Reshaping a nanobody against a bacterial phosphatase domain

The starting design is a 115-residue nanobody that sits against loops of a bacterial phosphotyrosine protein phosphatase I domain-containing protein. All structures and binding outcomes here are computed from models of the pair, not measured.

The target: MNLMLNGLTNSKDTFSIQSRWFSQGGYFPPFLIFMNALFICSRNQWRSPTAETVFRRYPNVQARSAGTSPNARHTVSINDIAWADKIFVMEQKHKSRLQAQFPRALQYKEMIVLDIPDDYRYMDEELIEILKESVEPYLSR

The starting nanobody: QVQLQESGGGLVQAGGSLRLSCAASGSISSNYDWTWYRQAPGKQREWVATMYSSGIPLYASSVEGRFTLSRDNAKNTVYLQMNSLKPEDTAVYYCNLRTPGDDYWGQGTQVTVSS

Predicted complex (target, then binder):
Amino acid sequence: MNLMLNGLTNSKDTFSIQSRWFSQGGYFPPFLIFMNALFICSRNQWRSPTAETVFRRYPNVQARSAGTSPNARHTVSINDIAWADKIFVMEQKHKSRLQAQFPRALQYKEMIVLDIPDDYRYMDEELIEILKESVEPYLSR
Amino acid sequence: QVQLQESGGGLVQAGGSLRLSCAASGSISSNYDWTWYRQAPGKQREWVATMYSSGIPLYASSVEGRFTLSRDNAKNTVYLQMNSLKPEDTAVYYCNLRTPGDDYWGQGTQVTVSS
């Protein structure tokens, strides 16, 4: 009871709010569970941006995409890996490249190989359907 | 071969506007994607915006709402209209053309935004 009253005041707000490592001050964390999905291909030009665009529209999903190549539109960073709850790679070679570059950061990350070949341009209708079929089962877990 | 020429860079006050152009010469098809990148001194190259061959534009979150792509297919040119410029937009801006088999880069144009 006293902590709730102090949580309403400015001086004790600094204690409860600044101790945000446990979502303190009587506030609950958001009750919605967001899935942070990271989509990976080589150049981040077609397949992975399509996945990002499609899945960012899903409720409770936050989506990013990146590429394994230094010439990618956005080259994958350790911050992207840390952010992700699940990593979806288009091909096995992308998984292998990530594991070689970020072995410690990937130690506890779920990585799913979608086996989607480099045959599609951005927002291709067939690609969208394959992505939905392949990715949706992992978004409800 | 394809050659790219960027133009339209310069010095501008914060809050100002510039329009960059990327003109392609040579024989090109309509299936290229046109991308703007930027690189500030000491930083990694950053993606800015892509005009896909389909005509769909996509923007980095740091520039969305401020920058606008447009294309003139008759001139083989893509434009980047940059509004509400900030000092952090200061960089060399590069144009890139990409298909599955081709990847062409321009020489860059300097954009400097002073406060």
């Amino acid at each position: 009871m006293n902590l709730m009253l102090n949580g309403l005041t400015n001086s004790k707000d600094t204690f409860s709010i600044q101790s945000r490592w446990f979502s303190q001050g009587g506030y609950f964390p958001p009750f919605l569970i967001f899935m942070n999905a990271l989509f990976i291909c080589s150049r981040n030009q077609w397949r992975s941006p399509t996945a990002e665009t499609v899945f960012r529209r899903y409720p409770n999903v936050q989506a990013r995409s990146a590429g394994t190549s230094p010439n990618a539109r956005h080259t994958v960073s350790i911050n992207d890996i840390a952010w992700a709850d699940k990593i979806f790679v288009m091909e096995q070679k992308h998984k292998s490249r990530l594991q070689a570059q970020f072995p410690r950061a990937l130690q506890y990350k779920e990585m799913i190989v979608l086996d989607i070949p480099d045959d599609y341009r951005y927002m291709d209708e067939e690609l969208i359907e394959i992505l939905k079929e392949s990715v949706e089962p992992y978004l409800s877990r | 071969q394809v050659q790219l020429q960027e133009s339209g860079g310069g010095l501008v006050q914060a809050g100002g506007s510039l329009r960059l152009s990327c003109a392609a010469s040579g024989s090109i098809s309509s299936n290229y994607d046109w991308t703007w990148y930027r690189q500030a001194p000491g930083k990694q190259r950053e993606w800015v915006a892509t005009m896909y061959s389909s005509g769909i534009p996509l923007y980095a979150s740091s520039v969305e709402g401020r920058f606008t792509l447009s294309r003139d297919n008759a001139k083989n040119t893509v434009y980047l209209q940059m509004n509400s410029l900030k000092p952090e937009d200061t960089a060399v801006y590069y144009c890139n053309l990409r298909t599955p088999g081709d990847d062409y880069w321009g020489q860059g144009t300097q954009v400097t935004v002073s406060s």

Residues are numbered sequentially along each chain, not by an antibody scheme. In CDR1, D33 hydrogen-bonds to target Q45 and W46 and forms a salt bridge with target R121. Y52 in CDR2 and R98 and P100 in CDR3 gather around that same W46, while D103 pairs with target R43. From the framework, Y37 and W47 rest against target R73, and R45 hydrogen-bonds to the backbone of target P70 and A72. Each step is compared with the reference, the best design so far.

With N31L in CDR1, predicted binding falls sharply. N31 makes a backbone hydrogen bond to target R121, and the variant has no reliable pose. Leucine keeps that backbone, so the bond alone does not explain the loss; the loop may need a small polar side chain to hold its shape.

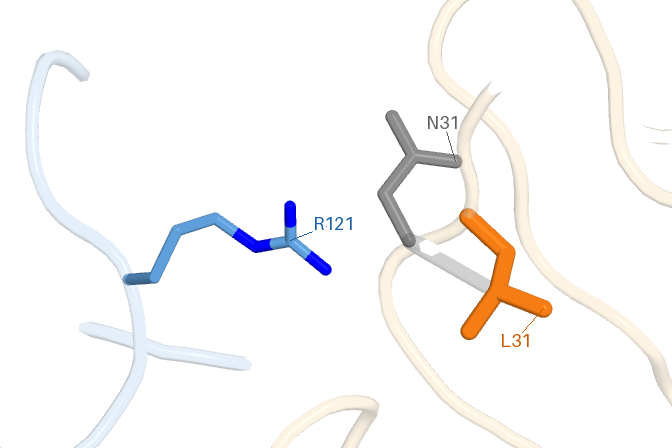
N31L laid onto the earlier pose beside target R121, with the old side chain gray, the new one orange and target residues blue. Throughout, dashed lines are the polar contacts of just the one model drawn; the text follows the consensus of the predictions, so the two can differ.

The predicted effect of T35S, also in CDR1, is an improvement. Threonine and serine both only graze target Q45, but binder I56 gains a contact with target M123. Losing a methyl group may let the nanobody settle a little differently, though the local contacts do not show how. S35 joins the reference.

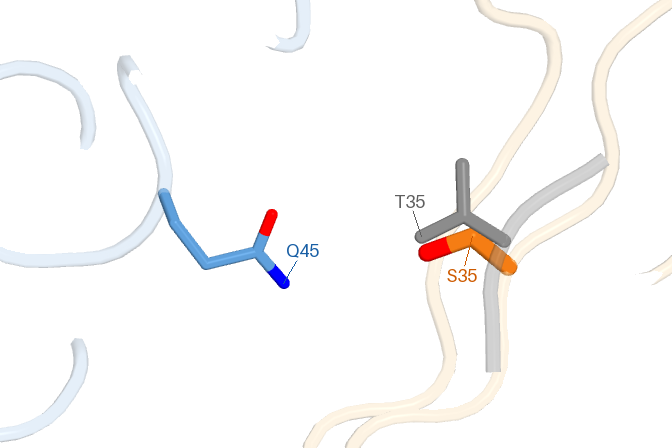
T35S beside target Q45.

Incorporating I56R in CDR2 is expected to reduce affinity greatly. The isoleucine lies against target Y122 and M123, and with arginine no convincing complex forms. A long, charged side chain probably suits this hydrophobic patch poorly.

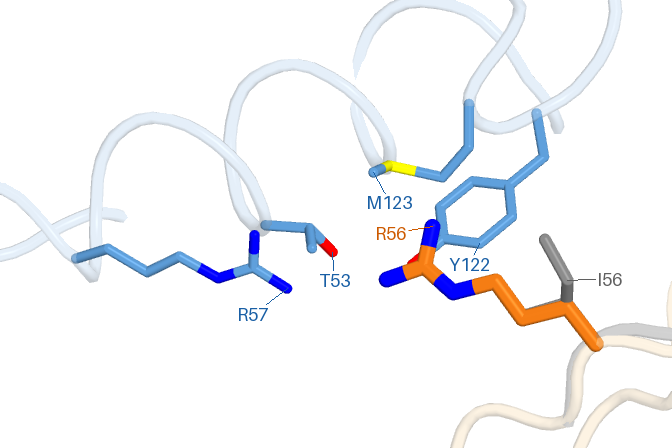
I56R laid onto the earlier pose, with target T53, R57, Y122 and M123.

When R98H and P100L enter CDR3 together, modelled binding drops steeply. R98 lies against target R43 and Q45 and hydrogen-bonds to Q45 and the N71 backbone, while P100 rests on target W46. The variant docks differently: H98 hydrogen-bonds to target E52 and R56, and L100 meets target R64. These contacts apparently cannot replace the old ones, but neither substitution can be blamed separately.

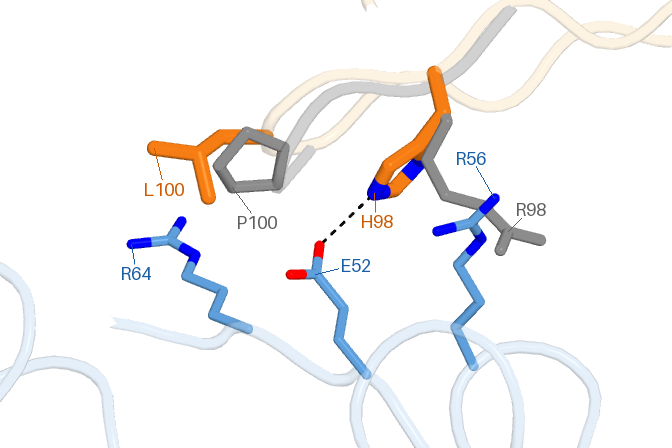
R98H and P100L with target E52, R56 and R64, the old binder laid onto the new pose.

The computed effect of P57I with T99N is a gain over the reference. Position 57 in CDR2 has no lasting target contact before or after. In CDR3, T99's backbone hydrogen bond to target R43 gives way to a light touch of N99 on target W46, and neighbouring R98 regains a contact with W46 that it had at the start. The loops may fit better around the tryptophan, though the credit cannot be divided. Both substitutions carry forward.

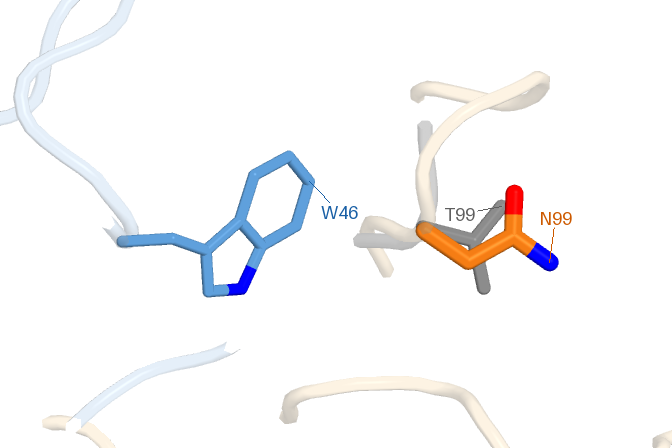
T99N beside target W46.

Introducing Y52H in CDR2 is predicted to weaken binding greatly. The tyrosine hydrogen-bonds to the backbone of target Q45 and nestles against Q45, W46 and Y122. Histidine keeps only the Y122 contact, in a different pose. Its smaller ring probably cannot span both target loops.

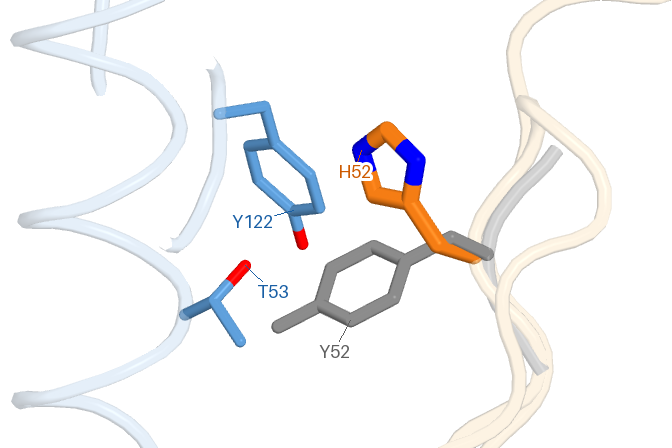
Y52H with target T53 and Y122, the old binder laid onto the new pose.

With R98T, predicted binding goes far down, and the nanobody finds no dependable placement. Threonine is presumably too short to lie along target R43, Q45 and W46 while reaching the N71 backbone. The substitution does remove a positive charge close to R43, but any relief seems outweighed by the lost packing and hydrogen bonds.

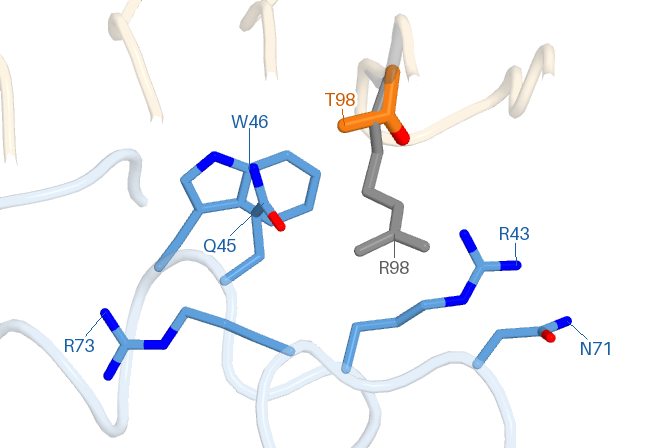
R98T laid onto the earlier pose, with target R43, Q45, W46, N71 and R73.

For S53T with L58Y, both in CDR2, the modelled effect is a large reduction. T53 presses on target R121, which serine only brushed, and Y58 adds a hydrogen bond to leucine's contact with target Y122. But the pose shifts. R98 gains a salt bridge to target D118, while Y37 leaves target R73 and I56 leaves target Y122 and M123. The added bulk may buy polar contacts at the cost of more valuable packing.

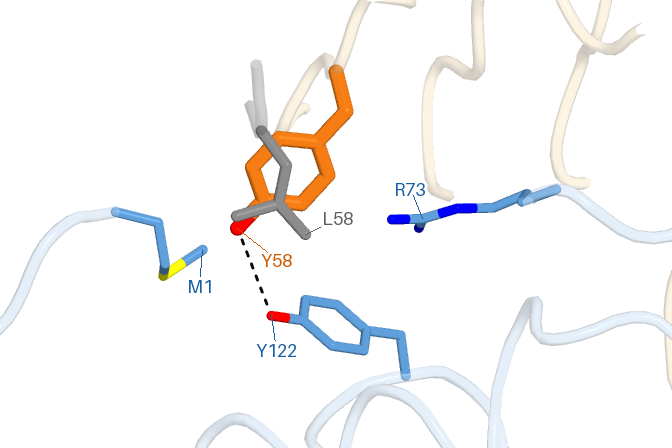
L58Y with target M1, R73 and Y122.

Combining S35D and Y52M is expected to cut affinity severely, and no credible pose remains. Aspartate puts a charge where serine just touched target Q45, and methionine lacks the ring and hydroxyl that tyrosine offers to target Q45, W46 and Y122. Either could be responsible.

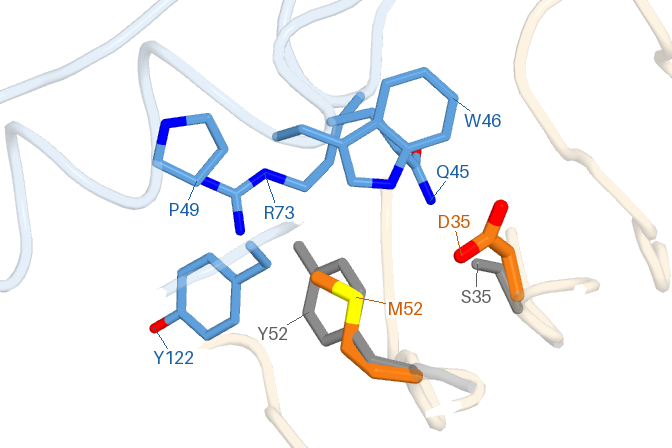
Y52M and S35D laid onto the earlier pose, with target Q45, W46, P49, R73 and Y122.

When Y52H is paired with P100E, computed binding plunges and the complex cannot be placed with confidence. Both original residues lean on target W46, and glutamate replaces proline's rigid, nonpolar ring with a flexible acid. Y52H is already very costly alone, so this step says little about position 100 beyond the absence of a rescue.

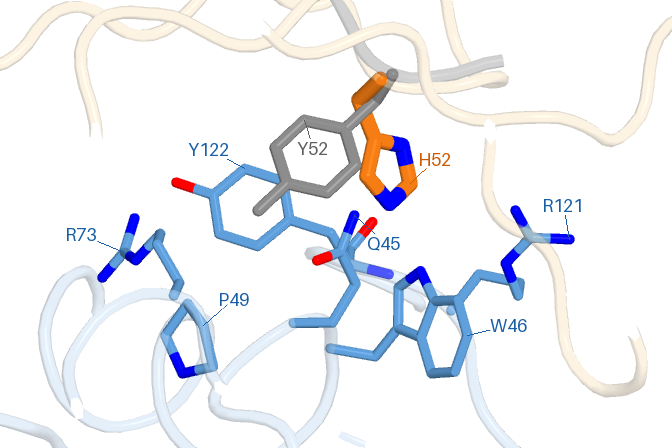
Y52H laid onto the earlier pose, with target Q45, W46, P49, R73, R121 and Y122.

The predicted effect of L58Y with R98Q is a heavy loss, with no trustworthy pose. Glutamine can hydrogen-bond, but it has less reach than the arginine that links target Q45 and N71. Tyrosine also enlarges the side chain facing target Y122, so the cause remains unassigned.

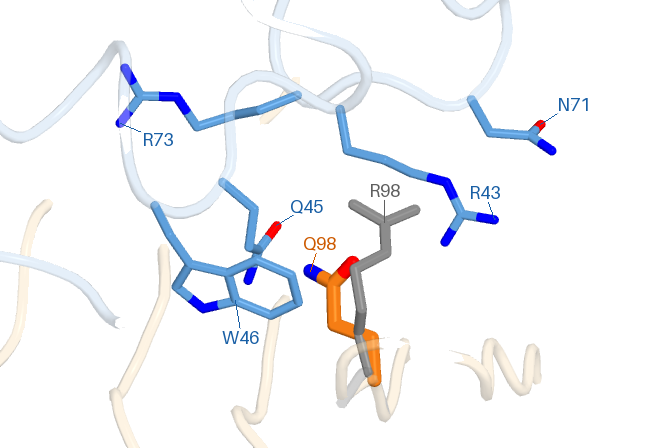
R98Q laid onto the earlier pose, with target R43, Q45, W46, N71 and R73.

Incorporating Y52E is predicted to lower affinity sharply, leaving no settled binding mode. Although arginines dot this face of the target, position 52 sits among uncharged target residues, Q45, W46 and Y122. Glutamate likely fails to supply the broad ring surface they pack against.

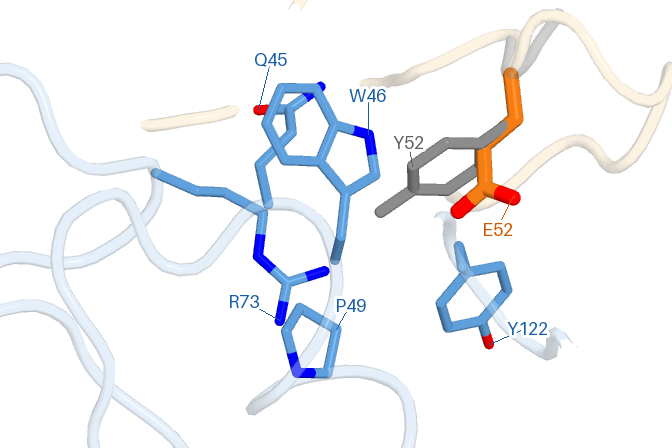
Y52E laid onto the earlier pose, with target Q45, W46, P49, R73 and Y122.

With N31Y and L58F, modelled binding falls a long way and no clear pose emerges. Rings replace the asparagine beside target R121 and the leucine on target Y122. Crowding would fit the earlier substitutions at both positions, but this pair cannot separate their effects.

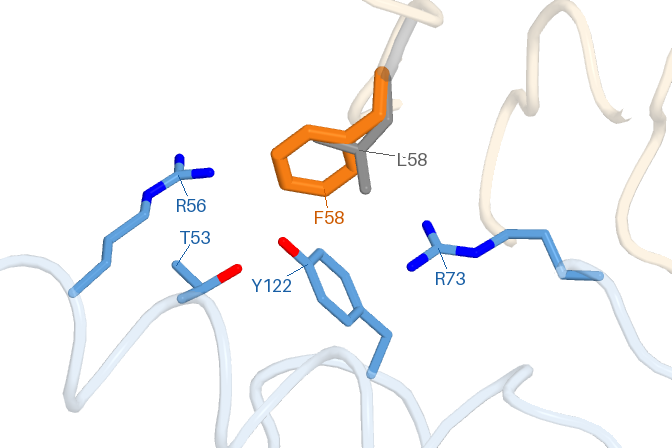
L58F laid onto the earlier pose, with target T53, R56, R73 and Y122.

The computed effect of Y52S is a steep decline, again without a reliable pose. Serine keeps a hydroxyl but holds it close to the main chain. It probably can neither reach the backbone of target Q45 nor fill the space between target W46 and Y122.

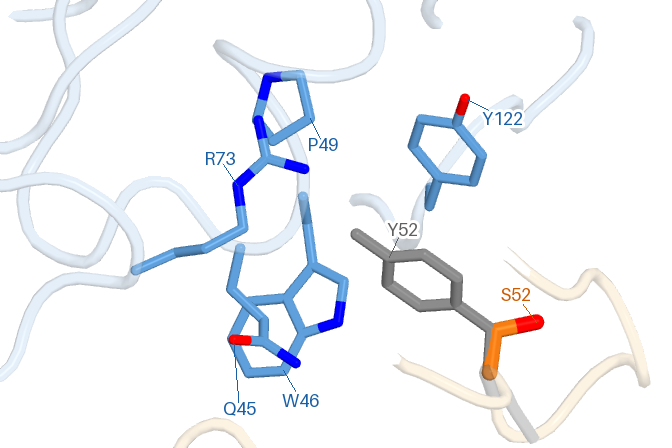
Y52S laid onto the earlier pose, with target Q45, W46, P49, R73 and Y122.

Introducing D103W in CDR3 is expected to reduce affinity greatly, and the docking becomes uncertain. In the reference, D103 has lost its original salt bridge and only skims target R43 and N71. Such light contacts do not explain so large a loss. The acid may help offset the nearby arginines, or tryptophan may distort the loop.

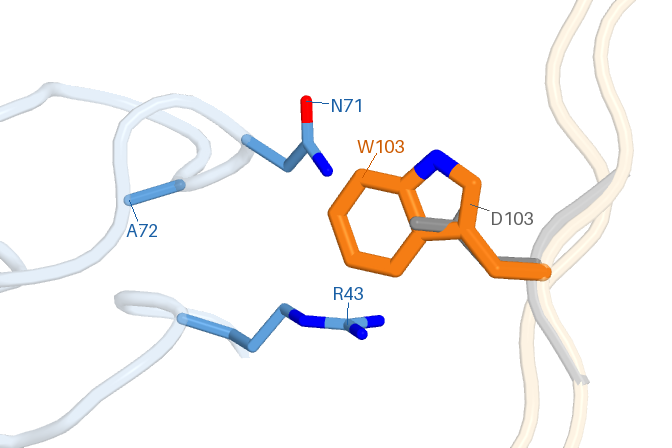
D103W laid onto the earlier pose, with target R43, N71 and A72.

The best design overall carries T35S, P57I and T99N. Its interface is modelled with confidence, and it is predicted to bind far better than the start.

Its sequence: QVQLQESGGGLVQAGGSLRLSCAASGSISSNYDWSWYRQAPGKQREWVATMYSSGIILYASSVEGRFTLSRDNAKNTVYLQMNSLKPEDTAVYYCNLRNPGDDYWGQGTQVTVSS

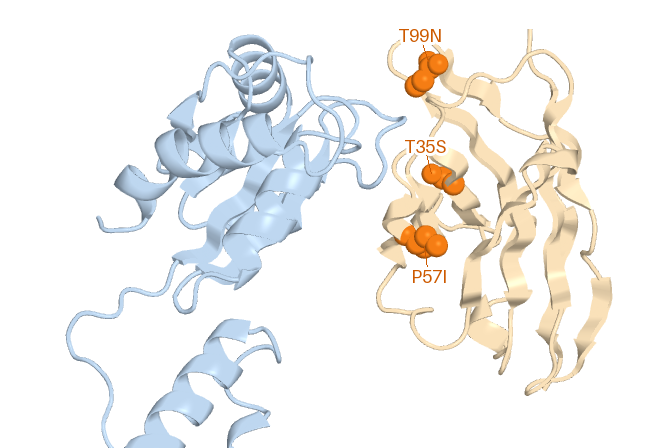
The whole final complex, target pale blue and binder pale orange, with side chains that differ from the start as orange spheres.

Against this target, the predictions favor a binder that surrounds target Q45 and W46. Tyrosine at 52 offers a ring and a hydrogen bond, and arginine at 98 offers length and hydrogen-bond donors; no variant replacing either holds up. They also favor hydrophobic isoleucine at 56 against target Y122 and M123, asparagine at 31 and aspartate at 103. L58 and P100 add nonpolar packing, though neither is changed alone. D33's polar contacts, R45's hydrogen bond to target P70, and the Y37 and W47 rings on target R73 complete the interface but are never varied.

The predicted gains come from positions that touch the target lightly or not at all: serine at 35, and isoleucine at 57 together with asparagine at 99. The models argue against shrinking 52 or 98, putting arginine at 56, placing bulky hydrophobic residues at 31 or 103, and accepting new polar contacts that displace the existing packing.